The target was a PIN domain-containing protein from Cyanophyceae: MNSQLFIDTWGWLTLYDRRETSHQEAVDCYQNIISKQGFIYTTDYVLNETFTLLFKRLNVYQAKKAMELLLKSFENEHFKLIWMTPERFTATQNLRLKYLDKPLISFTDLSSMAVMKELKISLILTGDDHFNQVGMGFIKVP

The starting antibody Fv (chains H: and L:, each numbered sequentially) was: VH: QITLKESGPTLVKPTQTLTLTCTFSGFSTNNIDISLSWIRQPPGKALEWLASIHYLNFKSYNPSLKSRLTVTKDTSKNQVVLTMTNMDPVDTATYYCARADGDYFDYWGQGTLVTVSS VL: DIQMTQSPSSLSTSVGDRVTITCRASQDIIGLLAWYQQKPGKAPKLLIYDISSLQSGVASRFSGSGSGTDFTFTISSLQPEDVATYFCQQQDDFRFTFGQGTKLEIK

A model of the two together, with the target as the first chain:
């Protein structure tokens, strides 16, 4: 059975910026999935945030290289870019309304939760404790 | 000091699988600007790029040879390994390991000659 | 894939002469171009990167220029130690392509 890992904005930024405190831990999680012929998932919403922040945090040439590597990786069948559909958007809205008591969960994070639920992905490379707190069976790594 | 050194068999029979190891030192591959490549040169002929391994183990391959090539990296040993299946006499060449910083190969190993014959 | 075509394929000239080698890409290069020197039995040596930038430790008689599809490598005054094969290289889409080489000899 092949492992599955969802990577959110924090995950991608931590992988591509070696200055991050958790950088090595994130790399180890990523490499563990790859070594087992596992599958990596992310969404277009996550990539939107990721590319915006890469160009704010890295020098322009490193940010360009990071974006190119990330986009090229989706040519590999083990990397899945999940596009937000109207159905996924509605599922995200429903989660927004379910968690009115947690207004700091971003719409992007809620969209990631909706996609993970739909595809039955439990493991996420993130720094955000909300994934543990929502009680949907998600497991935060590192 | 940056170094790269190729090792492996110098003689391979047709149809066999070639495995070459590049041992490197003096730099980190945990750098988005750095990649490692295998490049070959048949005697008296042009250089031909085979495969590269980039940051976070992203891999690229020469499209004409992709079905025969695998590149892997062991960061703990500072090694990059090339495997090339179904060797043929036309694959006789000097095989180089080279480092790229960005888009250019700034350091090369000395190369290893691999002869493919019966 | 982008193909790199060099001319001439070989060149014989005299010490002190100006040497010009050209490299043509099959389409506009998004990435930039490098030039290498290779002596018999040795690994290639990077001379010029980013079309015209001189690699550290490389003599100032070497230079590069060009844009689009047409690129030129020049030795301003040929020296005996410059006998070698010279070739260009580009990268596009994580794939590397080399020119076929120009063998330079002294008369």

All structures and outcomes here were computed, and none was measured.

The first variant changed H:Ile32 to Ser in CDR-H1, where the isoleucine lay against the target's Tyr16, Gln62, Lys65, Ala66 and Leu69. The predicted effect on binding was negative. The complex could not be modelled reliably, but a small polar serine probably made a poor replacement for that nonpolar surface. The starting design remained the incumbent.

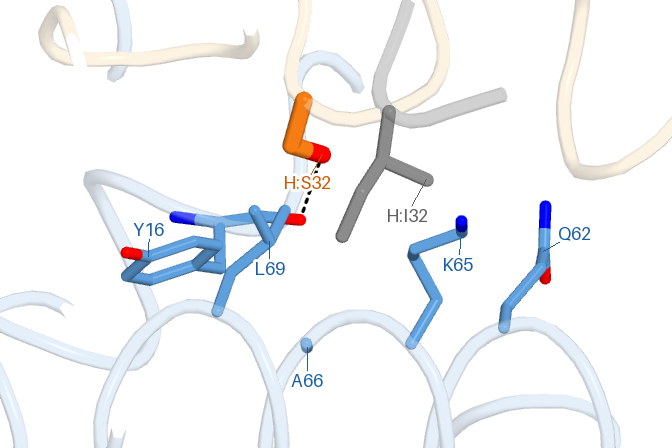
H:Ile32 to Ser, with the old side chain in gray, the new one in orange, and target Tyr16, Gln62, Lys65, Ala66 and Leu69 in blue. Only one of the repeated predictions is pictured each time, with dashes for its possible hydrogen bonds; the text goes by what most predictions agree on, which may be fewer bonds.

Next came H:Phe58 to Val in CDR-H2, replacing a ring that touched target Leu69, Lys72 and Ser73. Our model suggested that this greatly enhanced recognition, and the variant became the incumbent. Valine reached the same residues, although H:Ile32 lost touch with target Gln62. The smaller hydrophobic side chain presumably fitted more comfortably against this helix.

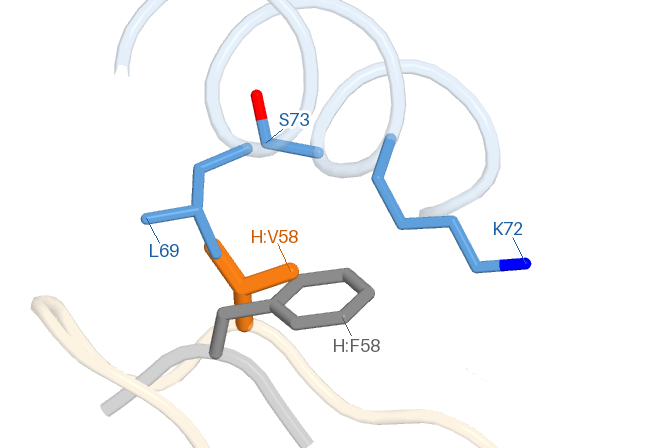
H:Phe58 to Val beside target Leu69, Lys72 and Ser73.

H:Asn30 to Asp was then paired with H:Val58 to Phe. The CDR-H1 asparagine made a backbone hydrogen bond to target Arg18 and a hydrogen bond to His23, while the valine met Leu69, Lys72 and Ser73. This variant was expected to bind much less tightly than the incumbent. H:Asp30 held only His23, H:Phe58 missed Ser73, and H:Leu56 lost a backbone hydrogen bond to target Tyr30. Given the previous result, the restored ring was the likelier cause.

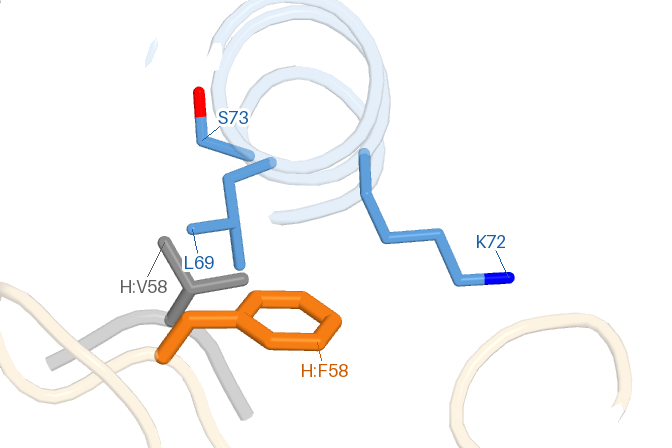
H:Val58 to Phe beside target Leu69, Lys72 and Ser73.

Another variant combined H:Asn57 to Ser with H:Ser60 to His, at CDR-H2 positions that only grazed target Ile34 and Lys72, respectively. With these substitutions, predicted binding went down sharply. H:Ser57 had no lasting contact, H:His60 leaned on Lys72, and the antibody shifted. CDR-H1 gained contacts with target Val27 and Gln31, but H:Asn30 lost its bond to Arg18, H:Ile32 left Lys65, and H:Tyr55 left Leu69. The larger histidine may have displaced the loop, though neither substitution was tested alone.

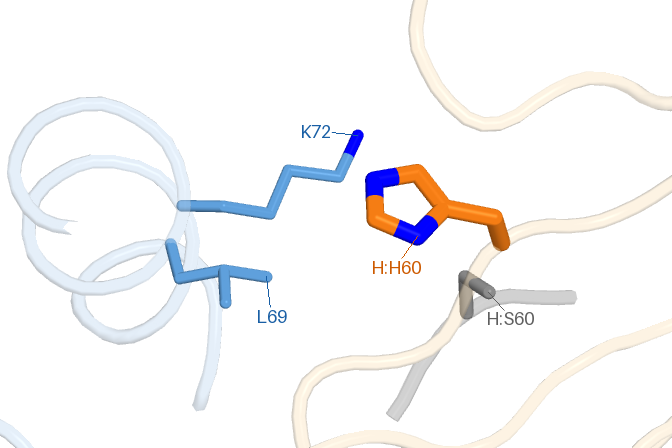
H:Ser60 to His near target Leu69 and Lys72.

H:Tyr55 to His was tried together with H:Val58 to Phe. The CDR-H2 tyrosine hydrogen-bonded to the backbone of target Leu15 and rested against Tyr16 and Leu69, and the valine touched Leu69, Lys72 and Ser73. The computed effect on binding was strongly negative. No dependable structure emerged. Phenylalanine had already been unfavorable here, so the histidine's share of the loss was unclear.

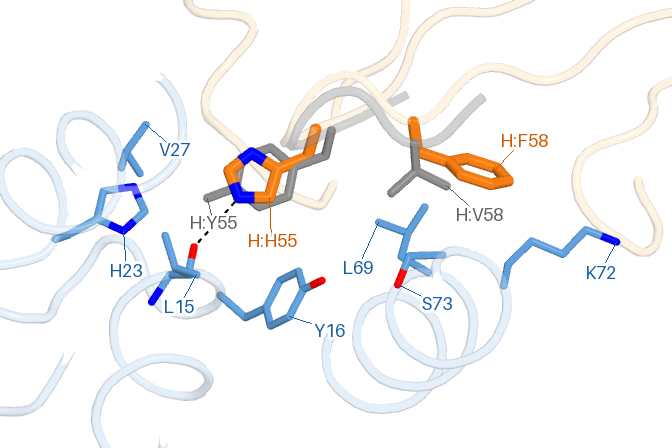
H:Tyr55 to His and H:Val58 to Phe, with target Leu15, Tyr16, His23, Val27, Leu69, Lys72 and Ser73.

The next pair was H:Val58 to Ser and, in CDR-L3, L:Phe94 to Glu. Both old residues contacted target Leu69 and Lys72, with the valine also reaching Ser73 and the phenylalanine Glu68. Our model suggested that the pair severely hindered recognition. The antibody's placement was uncertain, but stripping the hydrophobic cover from Leu69 and putting a carboxylate near Glu68 were both plausible costs.

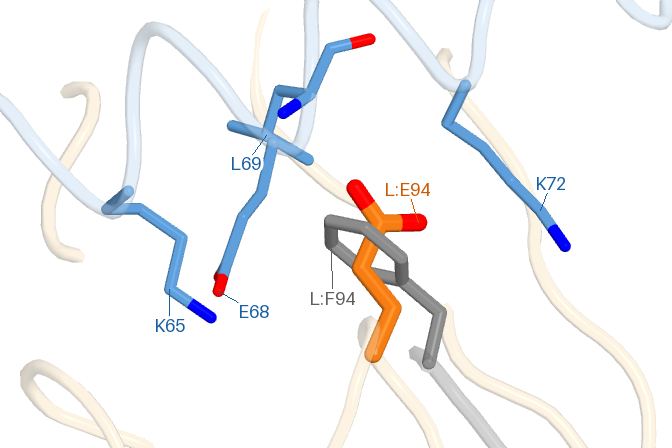
L:Phe94 to Glu with target Lys65, Glu68, Leu69 and Lys72.

H:Asn30 to Asp was then made alone, at the position bonded to target Arg18 and His23. This variant was expected to bind more tightly than the incumbent, and replaced it. Aspartate kept both bonds and also settled against Arg18, while H:Asn57 gained a hydrogen bond to target Gln31. A negative charge likely suited the arginine. The result also pointed to H:Phe58 as the liability when the two had been combined.

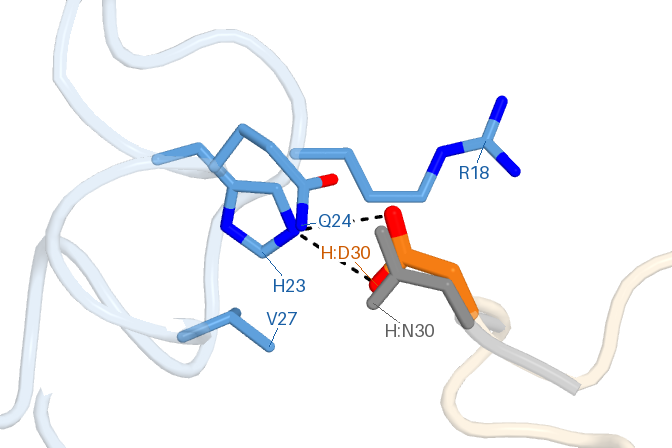
H:Asn30 to Asp among target Arg18, His23, Gln24 and Val27.

On that background, H:Asp33 to Ser was combined with H:Leu56 to Ile. The CDR-H1 aspartate just brushed target Lys65, whereas the CDR-H2 leucine nestled among Leu15, Tyr16 and Tyr30, with a backbone hydrogen bond to the last. With both changes, modelled binding fell steeply. H:Ser33 made no stable contact, H:Ile56 lost Leu15 while keeping the rest, and H:Asp30 lost its bond to target His23. Either the altered branching or the missing charge near Lys65 could have been responsible.

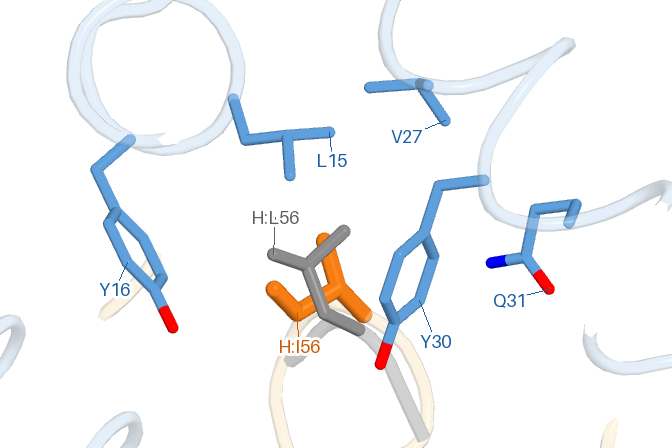
H:Leu56 to Ile among target Leu15, Tyr16, Val27, Tyr30 and Gln31.

H:Tyr55 to Gln replaced a ring that, in this incumbent, lay on target Tyr16 and bonded to the Leu15 backbone. The predicted effect on binding was heavily negative. Glutamine preserved the hydrogen bond but not the packing, and the antibody moved, with H:Asp30 trading its bonds to target Arg18 and His23 for contacts with Val27 and Gln31. The hydrogen bond alone apparently could not hold the loop in place.

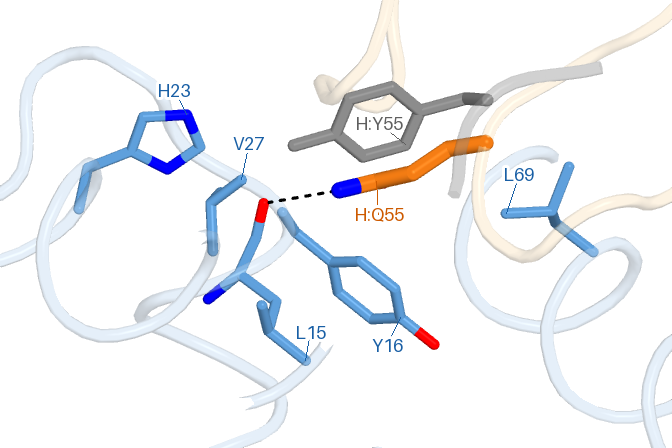
H:Tyr55 to Gln with target Leu15, Tyr16, His23, Val27 and Leu69.

H:Lys59 to Glu came together with L:Leu32 to Lys. The CDR-H2 lysine lightly touched target Lys72, and the CDR-L1 leucine had no consistent partner. Our model suggested that the pair enhanced recognition, and both were carried forward. H:Glu59 skimmed target Lys72 and Asn76, H:Ile32 gained contact with Tyr16, and H:Asp33 packed against and hydrogen-bonded to Tyr61. Reversing the charge near Lys72 may have helped, whereas L:Lys32 sat near the like-charged target Lys64, which offered no obvious benefit. Their contributions were not separated.

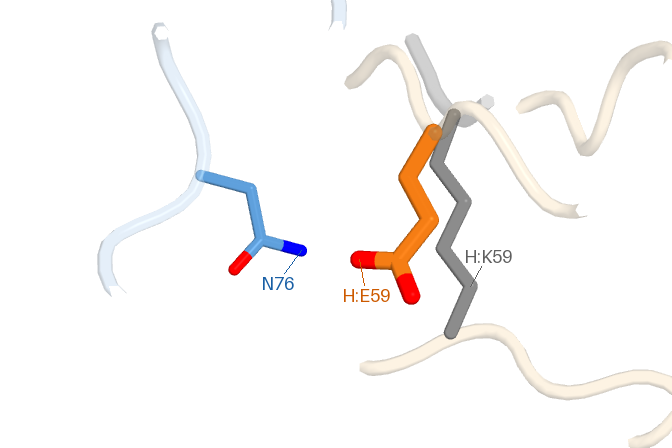
H:Lys59 to Glu near target Asn76.

H:Tyr55 to Ser followed, where the tyrosine now touched target Tyr16 and Leu69 and still bonded to the Leu15 backbone. The variant was predicted to bind far less tightly than the incumbent. Serine scarcely reached Leu69, and the antibody repositioned: H:Leu56 met target Trp12 and Leu70, while H:Asp30 lost both hydrogen bonds. As with glutamine, removing the ring seemed to remove an anchor.

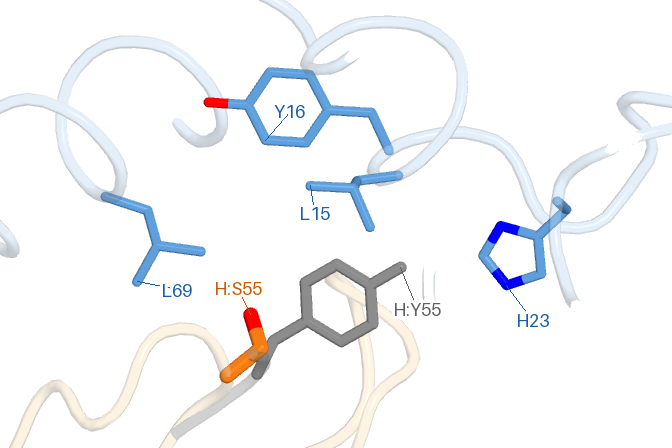
H:Tyr55 to Ser with target Leu15, Tyr16, His23 and Leu69.

H:Val58 to Asp and L:Phe94 to Asp revisited the residues that together covered target Glu68, Leu69, Lys72 and Ser73. With these substitutions, computed binding dropped a long way. There was no trustworthy arrangement to inspect. As with the earlier polar pair, the likely problem was placing groups that prefer water over Leu69, perhaps compounded by repulsion from Glu68.

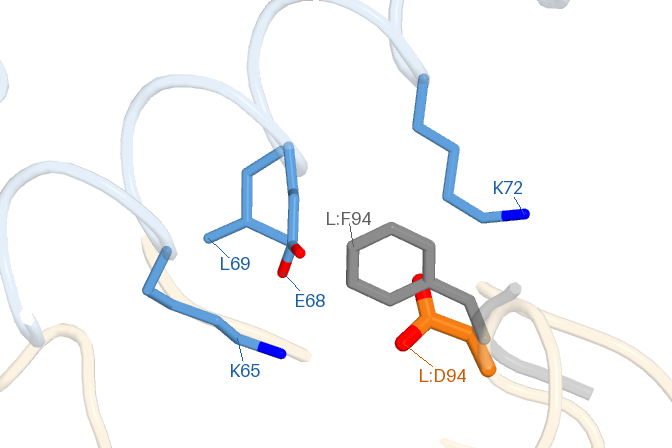
L:Phe94 to Asp with target Lys65, Glu68, Leu69 and Lys72.

H:Tyr55 to Leu put an aliphatic side chain where the ring met target Tyr16, Leu69 and the Leu15 backbone. The predicted effect on binding was negative. Leucine kept only the Tyr16 contact, and elsewhere H:Ile32 lost Tyr16 and H:Asp33 lost Tyr61. The setback was milder than with glutamine or serine, suggesting that hydrophobic bulk did part of tyrosine's job.

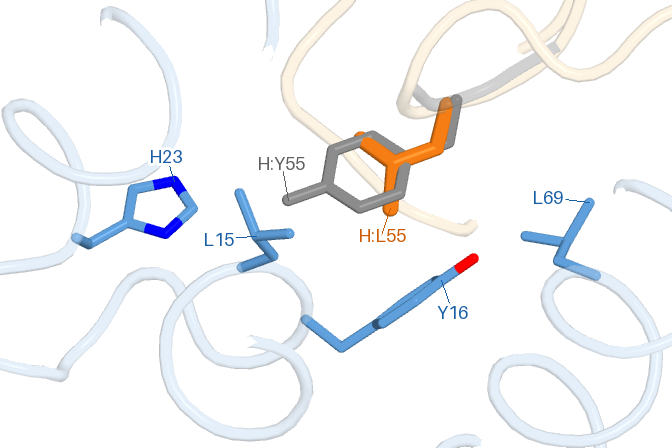
H:Tyr55 to Leu with target Leu15, Tyr16, His23 and Leu69.

H:Asp30 to Trp changed the residue engaging target Arg18 and His23. Our model suggested that this hindered recognition. Tryptophan retained the backbone bond to Arg18 and reached Gln24, but gave up the Arg18 packing and the His23 bond, while H:Asn57 lost target Gln31 and Ile34. Extra bulk seemed a poor exchange for charge and hydrogen bonding.

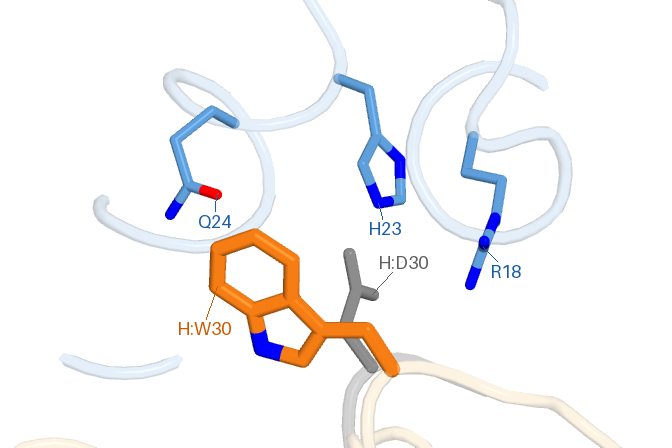
H:Asp30 to Trp beside target Arg18, His23 and Gln24.

H:Ile32 to Leu altered the side chain lying on target Tyr16, Lys65, Ala66 and Leu69. This variant was expected to bind about as well as the incumbent, which was retained. Leucine kept Tyr16 and Ala66 and swapped the others for Gln62, and H:Asp30 added packing against target His23. Taken with the serine result, this suggested that nonpolar bulk mattered more here than exact shape.

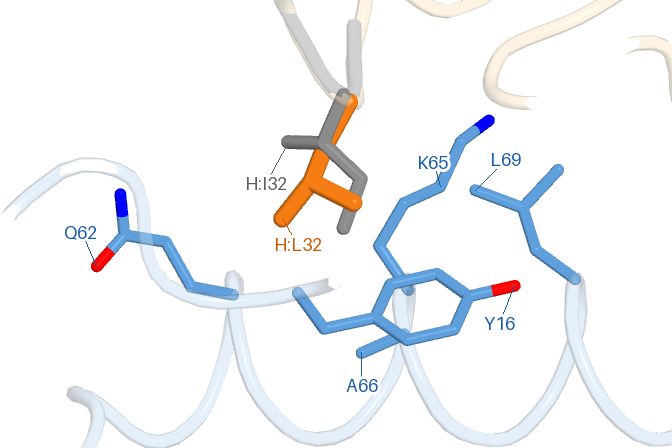
H:Ile32 to Leu among target Tyr16, Gln62, Lys65, Ala66 and Leu69.

H:Asn57 to Asp changed an amide that hydrogen-bonded to target Gln31 and rested on Ile34. With this substitution, predicted binding essentially stayed put, as did the incumbent. Aspartate only grazed both residues, and H:Ile32 lost target Tyr16. Those contacts may have contributed little, since weakening them had no clear cost.

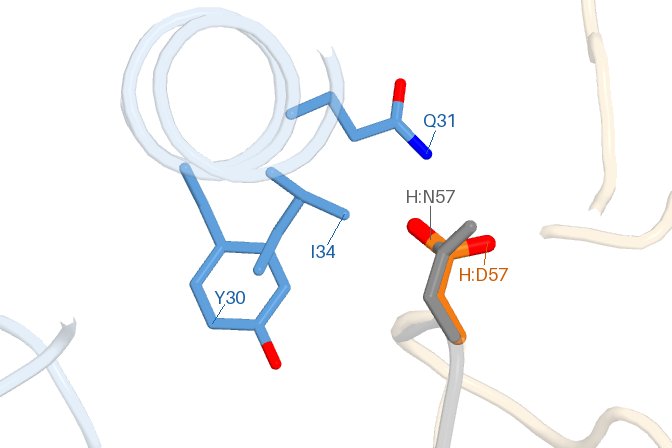
H:Asn57 to Asp near target Tyr30, Gln31 and Ile34.

The best design overall carried H:Asn30 to Asp, H:Phe58 to Val, H:Lys59 to Glu and L:Leu32 to Lys. Its interface was modelled with confidence, and it was predicted to bind far better than the start: VH: QITLKESGPTLVKPTQTLTLTCTFSGFSTDNIDISLSWIRQPPGKALEWLASIHYLNVESYNPSLKSRLTVTKDTSKNQVVLTMTNMDPVDTATYYCARADGDYFDYWGQGTLVTVSS VL: DIQMTQSPSSLSTSVGDRVTITCRASQDIIGKLAWYQQKPGKAPKLLIYDISSLQSGVASRFSGSGSGTDFTFTISSLQPEDVATYFCQQQDDFRFTFGQGTKLEIK

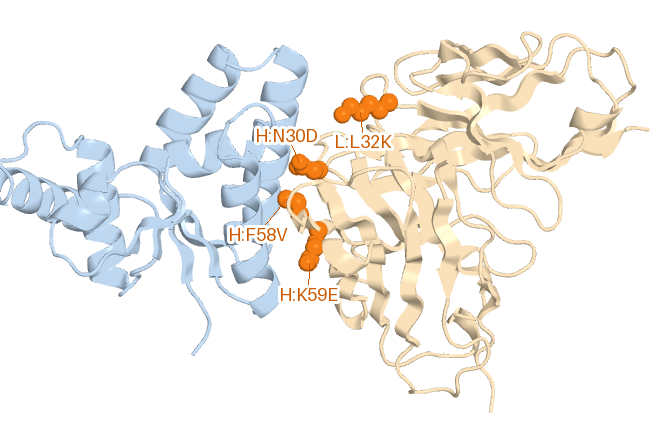
The whole final complex, with the target in pale blue, the binder in pale orange, and side chains that differ from the start as orange spheres.

The predictions favored a hydrophobic core over target Leu15, Tyr16, Tyr30 and Leu69. Tyrosine was preferred at H:55, where it supplied both packing and a hydrogen bond, and compact valine at H:58, while H:32 accepted isoleucine or leucine. H:Leu56 and L:Phe94 looked worth keeping, though each was changed only alongside another substitution.

Around that core, they favored aspartate at H:30, beside target Arg18 and His23, and the combination of H:Glu59 and L:Lys32, with asparagine or aspartate tolerated at H:57. They argued against phenylalanine at H:58, tryptophan at H:30, serine at H:32, every tested replacement of H:Tyr55, and polar or acidic pairs at H:58 and L:94.